Minibinder design against an Actinomycetes nuclear transport factor 2 family protein

A phenylalanine stands out on the strands of this nuclear transport factor 2 family protein from Actinomycetes, in a site that mixes hydrophobic and charged side chains.

Target sequence: MASTDGGHRHEHAAGSGAPLPAHATPFDNHSVEHGPESVVRSYYELVDANRVEDMLALFDDQAIYRRPGYEPLNGKSMLRSFYNGVRVIEHGSHQITCVIKQDRSAAVVGCFEGKLKSGSQVNVRFSDFFSLNEQGLITERDTFFFTPSI

Starting binder: MRRRLSPEEEERLKEELKRELRSLIARAEALARETGDKDLDALAMVIRSLVNHARGITVELLERYIRFVRKALQ

Predicted structure:
């Protein structure tokens, strides 16, 4: 499946009429504090769009990502390496069912549909727990998959 | 004690934390039923499934879930 950042016919160049300062990124969530839900939903949108650097901008430099099958990923350097190469997902979409917010944390329930780099299709329910700092940056992300049950 | 437990100590602590988390989850389920809070109900269901079925769960993650559910209960 082709990546959405492949530069296809979208209104990306014309539709963005915002007169931003030079070299401002199209996605700038650093300028304001966002509640956990907004940040978390942006994470899924950006990762589904394969906008890795924009997605990484949501994370604190010291952020920790824990998920089944891997040792903890400590810091933005390891996250970048994971999302650019180690992650087994070639293409997919997250469908968020529920976001539960508390202070600077959010618990997420959703379904992921996608294709692995191996070519296999995947459809899995998941949960993510996010913690954010005072600046609204993600400091911790914990991913869990539901085991198929009887 | 979270640094370097023996394997036996770590497994025992995990089981203790799972029991505590199940108790908190049961309270969350009861509260969700009483209040009609669908988000709390979904949270309780997810965490119960994770406690029962997740692979590779650590002491640190169990402690985070306990804190999260405690805050959700007030």
């Amino acid at each position: 499946m082709a990546s959405t950042d492949g530069g296809h016919r979208h209104e990306h160049a014309a539709g963005s009429g915002a007169p931003l300062p030079a070299h401002a990124t199209p996605f700038d969530n650093h300028s304001v504090e966002h509640g956990p839900e907004s940040v978390v939903r942006s994470y899924y949108e950006l990762v589904d769009a394969n906008r890795v650097e924009d997605m990484l901008a949501l994370f604190d430099d010291q952020a920790i990502y824990r998920r089944p099958g891997y040792e903890p990923l400590n810091g933005k350097s390891m996250l970048r390496s994971f999302y650019n190469g180690v992650r087994v997902i070639e293409h997919g979409s997250h469908q968020i069912t529920c976001v539960i917010k508390q202070d600077r944390s959010a618990a997420v329930v959703g379904c992921f549909e996608g294709k692995l780099k191996s070519g296999s299709q995947v459809n899995v329910r998941f949960s993510d727990f996010f913690s954010l700092n005072e600046q609204g940056l993600i400091t911790e992300r914990d991913t869990f998959f539901f085991t198929p049950s009887i | 004690m979270r640094r370097r437990l023996s394997p036996e100590e770590e497994e025992r602590l995990k089981e203790e934390l799972k029991r505590e988390l199940r108790s908190l989850i049961a309270r969350a389920e009861a509260l969700a039923r009483e209040t009609g809070d669908k988000d709390l109900d979904a949270l309780a269901m997810v965490i119960r499934s994770l406690v029962n079925h997740a692979r590779g769960i650590t002491v640190e993650l169990l402690e985070r879930y306990i804190r999260f559910v405690r805050k959700a209960l007030q």

That ring is target F129. The starting binder is a 74-residue helical protein with no reliable placement on the target. All structures and effects on binding here come from prediction, not laboratory measurement. Each trial changes binder residues in the best design so far.

Trial 1. Scoring of A42→S/F68→R against the target places its predicted binding below that of the starting design. Helix 2 gains a hydroxyl, and helix 3 trades an aromatic ring for a positive charge. Neither design docks reliably, so contacts cannot explain the loss.

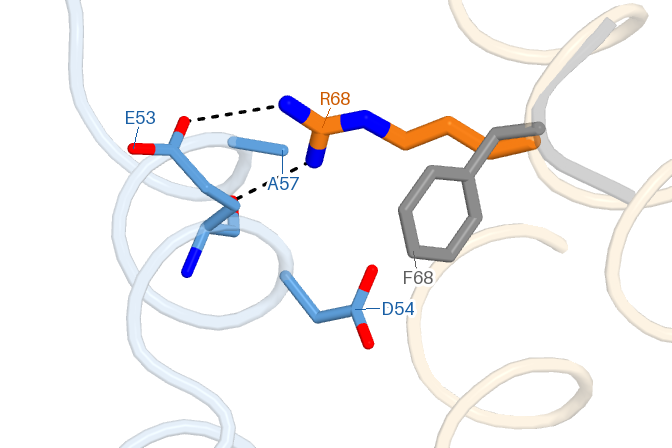
Binder F68→R near target E53, D54 and A57, with the old side chain overlaid in gray, the new one orange and target residues blue. In every panel, a dashed line is a polar contact in that particular model; the discussion ignores those that don't recur across predictions.

Trial 2. H53→N is predicted to make the binder hold the target about as well as before. Asparagine replaces a ring on helix 2 with a smaller amide that can still form hydrogen bonds. The placement stays uncertain, and the change is not kept.

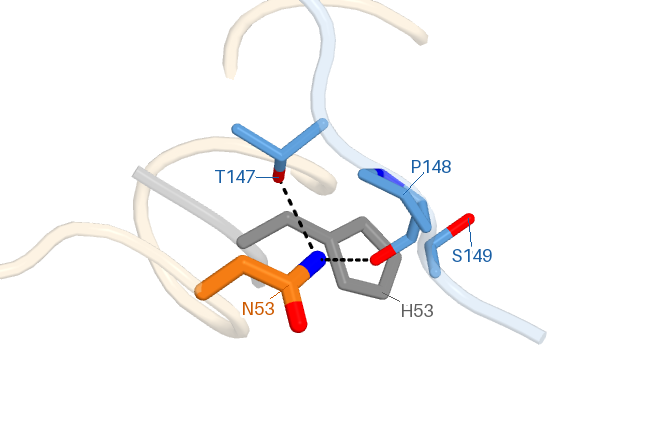
Binder H53→N with target T147, P148 and S149.

Trial 3. For the L43→M/Y65→R variant, predicted binding deteriorates. Methionine is a more flexible hydrophobic residue on helix 2, while arginine puts a charge in place of a ring on helix 3. Either could be responsible.

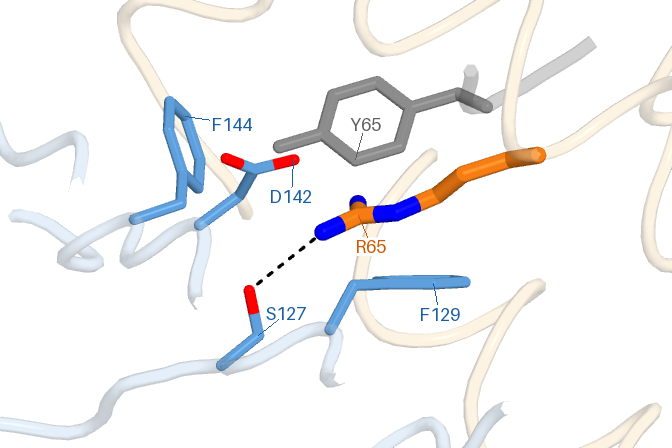
Binder Y65→R with target S127, F129, D142 and F144.

Trial 4. Predicted affinity for D39→G/L50→P is essentially unaltered. Glycine and proline both tend to destabilize a helix, here helix 2. A binder without a settled placement may have little to lose, so this is weak evidence of tolerance.

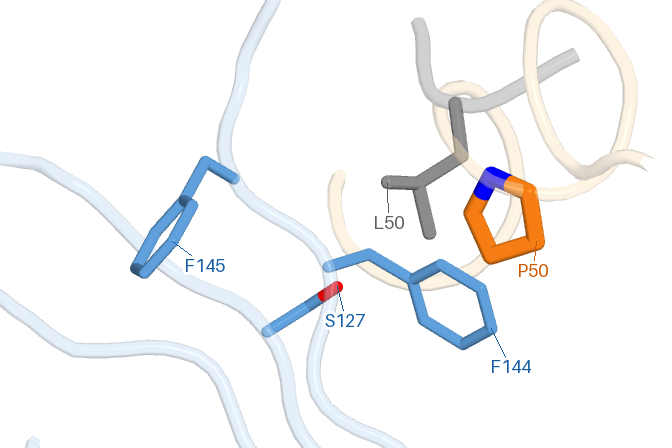
Binder L50→P with target S127, F144 and F145.

Trial 5. Modelling places R64→N/Y65→V about level with the best design so far. Adjacent positions on helix 3 shrink, one losing its charge and the other its ring. No dependable interface emerges.

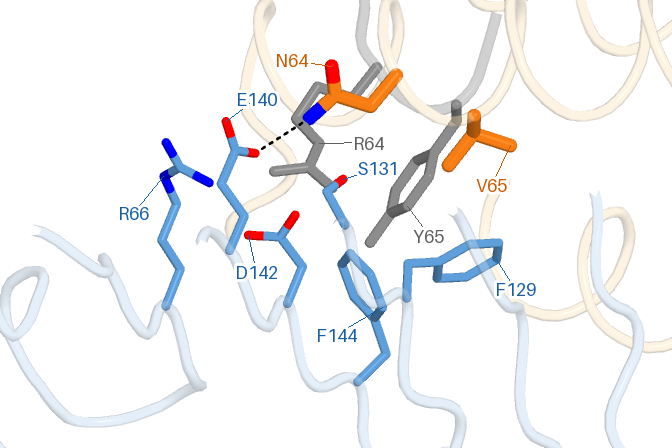
Binder R64→N/Y65→V with target R66, F129, E140 and D142.

Trial 6. S49→Y/A72→L is expected to make little difference to binding. Helices 2 and 3 each gain a larger side chain with more surface to bury, yet the binder still finds no definite position.

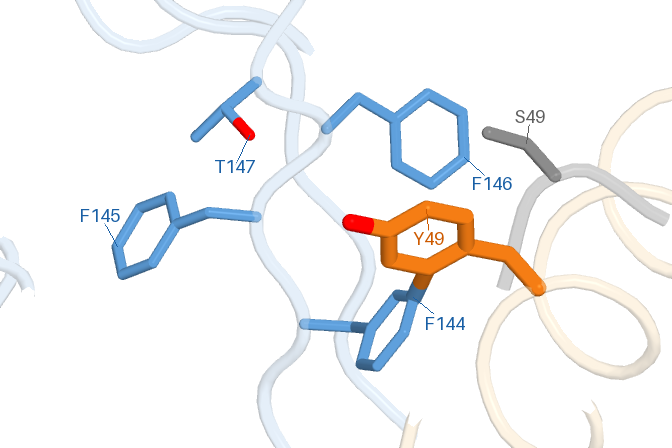
Binder S49→Y with target F144, F145, F146 and T147.

Trial 7. For the F68→Y variant, computed binding weakens. The only addition is a hydroxyl at the tip of a helix 3 ring. This suggests that the position prefers a wholly nonpolar ring, although no trustworthy contacts confirm it.

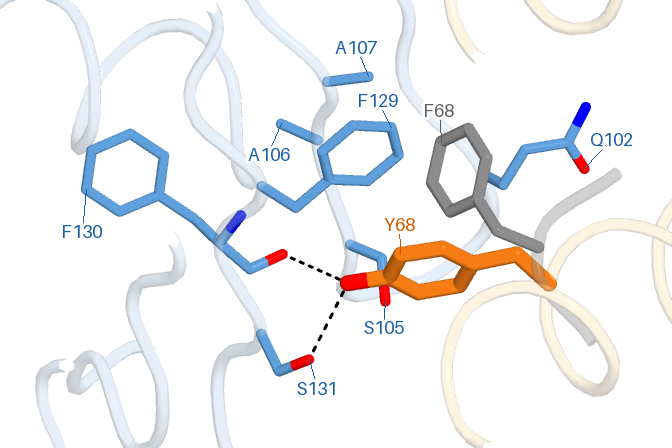
Binder F68→Y with target Q102, S105, A107 and F129.

Trial 8. Expected affinity for K71→S is about the same. Serine removes a long, positively charged side chain from helix 3. With the docking unresolved, the result says little about what the lysine can contribute.

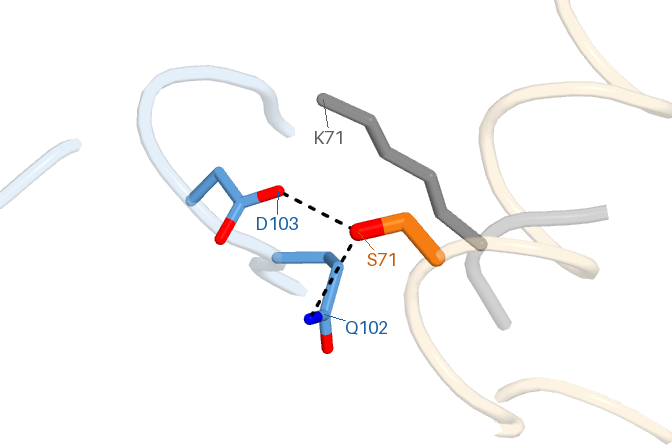
Binder K71→S with target Q102 and D103.

Trial 9. Prediction puts L50→F/F68→M below the best design so far. Helix 2 gains a ring while helix 3 loses one. Both positions stay nonpolar, so shape or size may matter beyond hydrophobicity alone.

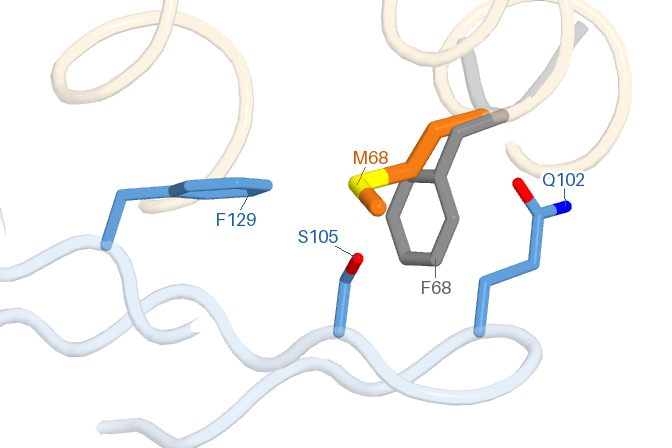
Binder F68→M, old and new overlaid, with target Q102, S105 and F129.

Trial 10. I47→Y/F68→V is predicted to make the design bind worse. Tyrosine adds bulk to helix 2, and the short, branched valine offers less packing surface than phenylalanine on helix 3. Their effects cannot be separated.

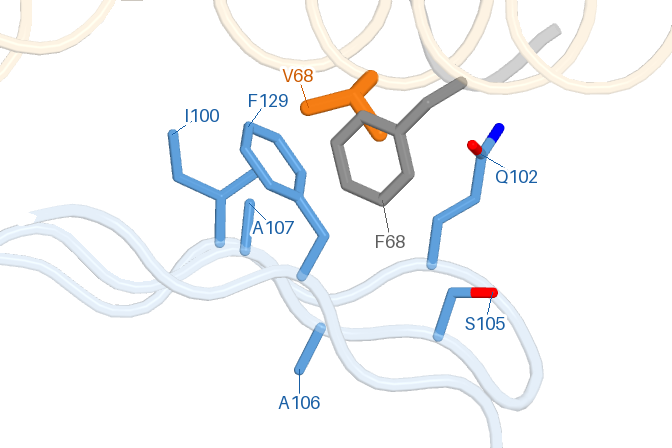
Binder F68→V with target I100, Q102, A107 and F129.

Trial 11. For the L50→F/F68→R variant, modelled binding deteriorates. Arginine at binder position 68 fares poorly with a second partner change, which points toward the swap of ring for charge without clearing F50 of a share.

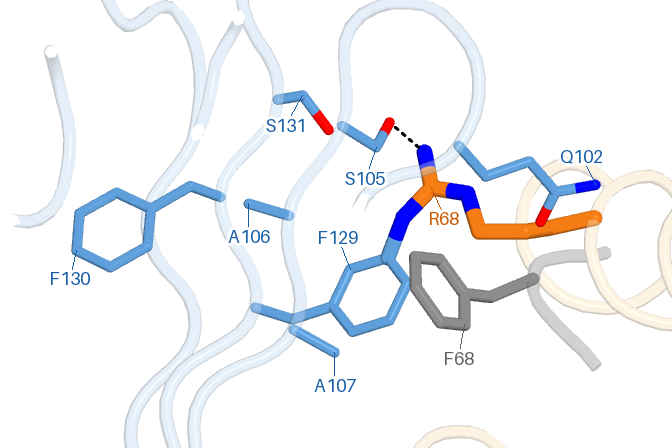
Binder F68→R with target Q102, S105, A107 and F129.

Trial 12. Predicted affinity for R64→V/F68→T is compromised. Helix 3 gives up a charge and a ring for two beta-branched residues, which generally suit helices less well. Lost packing and a less stable helix are both plausible causes.

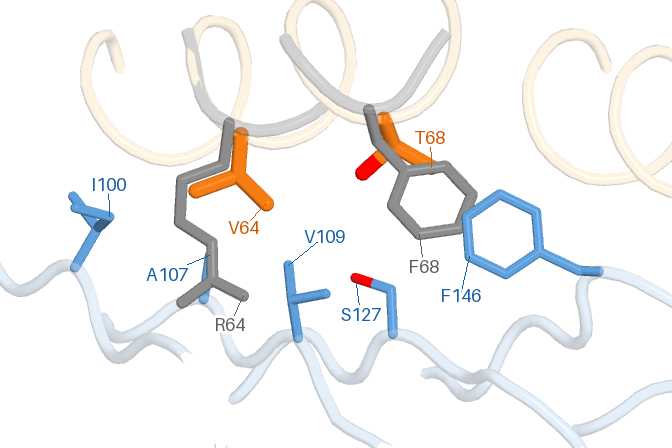
Binder R64→V/F68→T, old and new overlaid, with target I100, A107, V109, S127 and F146.

Trial 13. Scoring of H53→Y/F68→L places its expected binding below that of the best design so far. Leucine is hydrophobic and favors helices, but lacks a flat aromatic face. The larger tyrosine on helix 2 may also carry a cost.

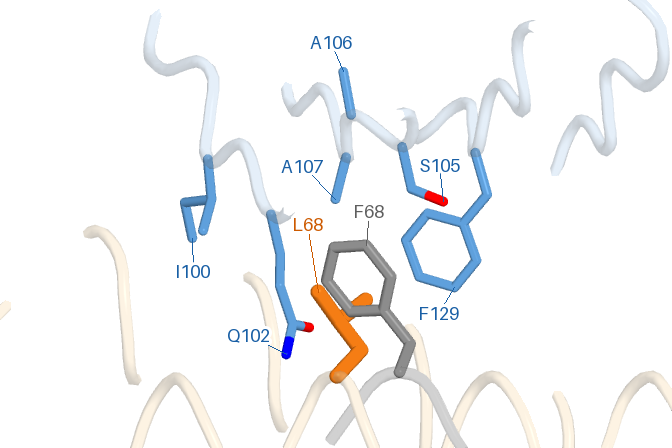
Binder F68→L with target I100, Q102, A107 and F129.

Trial 14. V46→M/F68→E makes the design a poorer binder in the prediction. Methionine lengthens a nonpolar side chain on helix 2, and glutamate puts a charge on helix 3 that would be costly to bury. The placement is too uncertain to assign blame.

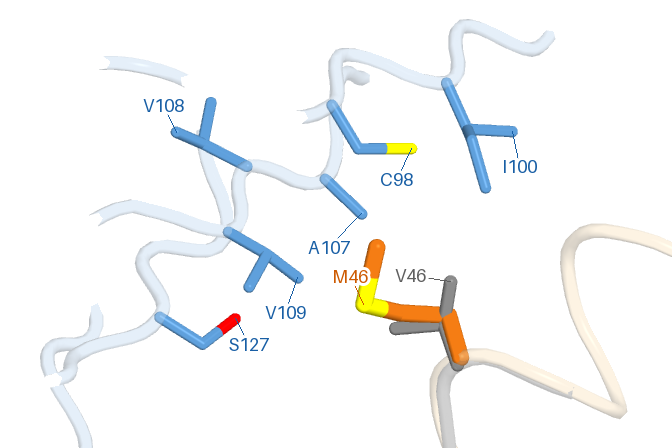
Binder V46→M, old and new overlaid, with target C98, I100, A107 and V109.

Trial 15. For the D39→Y/R55→Y variant, predicted binding persists roughly unchanged. Charged residues toward opposite ends of helix 2 become tyrosines, and the added aromatic surface does not settle the binder on the target.

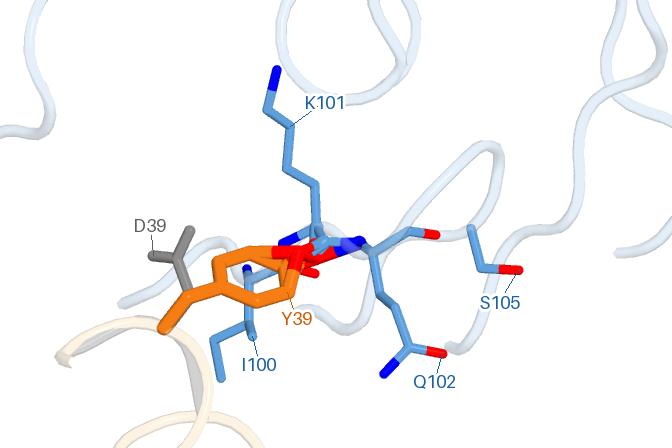
Binder D39→Y, old and new overlaid, with target I100, K101, Q102 and S105.

Trial 16. Computed affinity for F68→A/K71→M is reduced, and the starting sequence remains the best design so far. Helix 3 loses a ring and a charge. Since removing the lysine alone makes little difference in trial 8, losing the ring is the likelier cause.

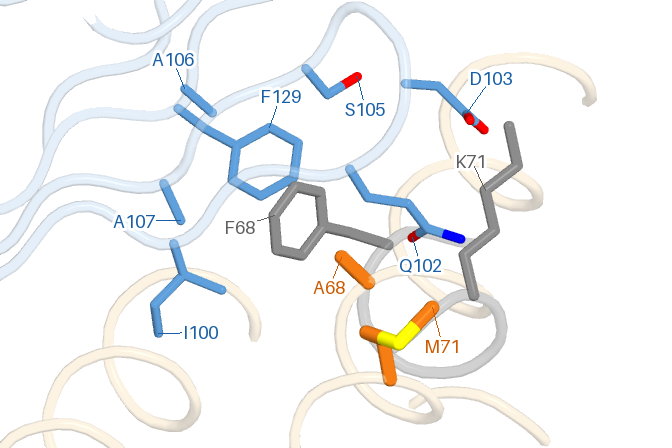
Binder F68→A/K71→M with target I100, Q102, D103 and F129.

Trial 17. Modelling places M45→D/Y65→N far above the best design so far, and both changes are carried forward. The binder now has a well-defined position. On helix 2, D45 forms a salt bridge with target R125 and rests against both that residue and F146. On helix 3, N65 lies against target F129 and hydrogen-bonds to D142. Each short polar side chain thus meets a complementary partner beside an aromatic ring, which plausibly fixes the register of the helices on the strands. The old residues have no reliable contacts for comparison, and neither change is tested alone, so the credit belongs to the pair.

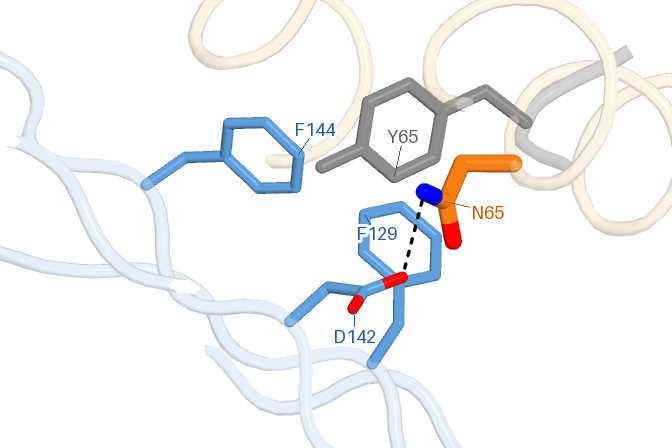
Binder Y65→N with target F129, D142 and F144.

Trial 18. S49→T is predicted to make the design bind better, and it is kept. The serine on helix 2 hydrogen-bonds to target S127 and touches F146. Threonine retains both interactions and adds packing against target S127 and F144. Its extra methyl group probably fills space beside the rings while the hydroxyl keeps its partner. The tyrosine tried here in trial 6 brings no gain, but it is much larger and comes with another change in a binder that lacks a defined interface.

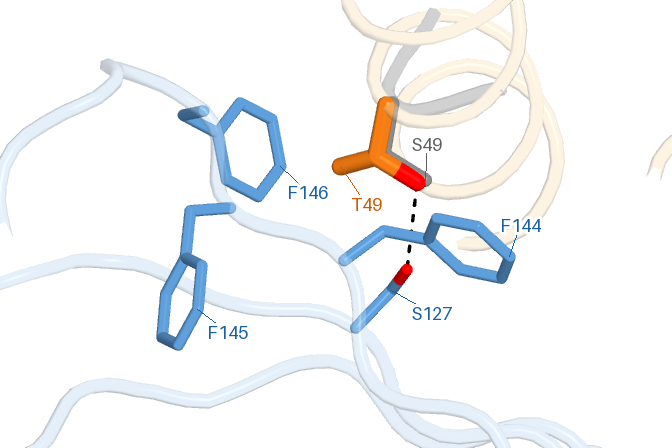
Binder S49→T with target S127, F144, F145 and F146.

Trial 19. For the D39→N/H53→N variant, predicted binding improves, and both helix 2 changes are kept. Binder D39 sits against target C98, whereas the neutral N39 only grazes C98 and I100. Binder H53 contacts target P68, F144 and F145 and hydrogen-bonds to the F145 backbone. N53 keeps that bond and the F144 contact, and exchanges the other packing for target P148. H53→N alone makes little difference in trial 2, so the amide may help only once the binder is seated, or the gain may come from removing the charge at position 39.

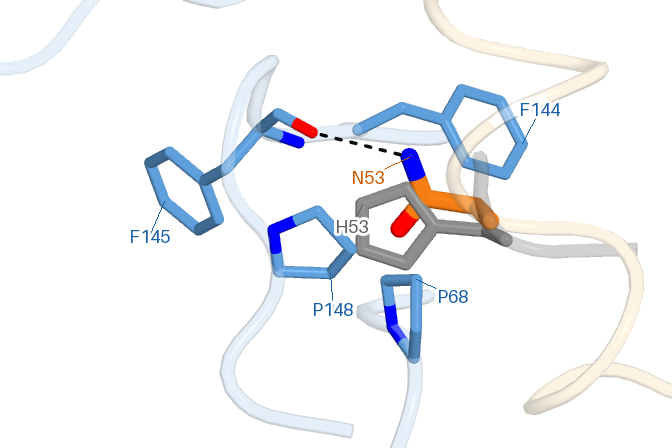
Binder H53→N with target P68, F144, F145 and P148.

The best design overall comes from trial 19 and carries D39→N/M45→D/S49→T/H53→N/Y65→N. It is predicted to bind far better than the start, through a confidently modelled interface.

Final binder: MRRRLSPEEEERLKEELKRELRSLIARAEALARETGDKNLDALADVIRTLVNNARGITVELLERNIRFVRKALQ

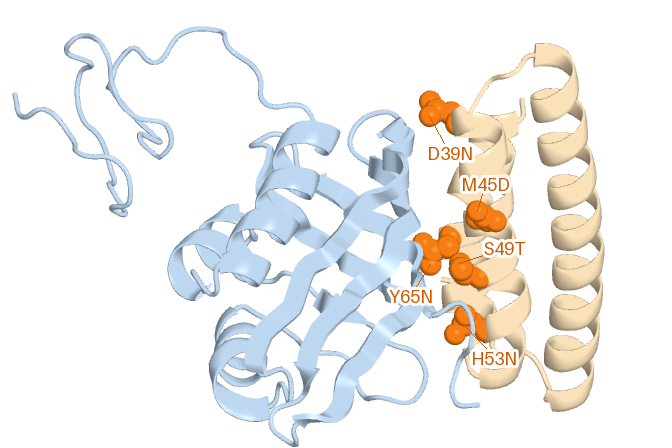
The final complex, with the target pale blue, the binder pale orange and side chains that differ from the start as orange spheres.

The predictions favor a binder that covers the target's strands with nonpolar side chains from two helices. Binder F68 nestles among target I100, Q102, S105, A106, A107 and F129, and its backbone hydrogen-bonds to Q102. Binder A42 and L43 cover target I100, V46 meets A107, V109 and F129, and L50, I57 and L61 gather around target F144.

Around this core they favor short polar side chains with specific target partners: aspartate at binder position 45 for R125, threonine at 49 for S127, and asparagines at 52, 53 and 65 for the F146 backbone, the F145 backbone and D142 respectively. Binder R64 and K71 add salt bridges to target E140 and D103, although R64 also lies near the like-charged target R66, and neither is varied after the interface forms.

The main thing to avoid is replacing binder F68. Every variant that does so is predicted to bind worse, though only tyrosine is tested alone. Added aromatic bulk on helix 2 brings no predicted gain in the combinations tried. The predictions instead favor keeping the hydrophobic core and flanking it with compact side chains that pair with the target's polar groups.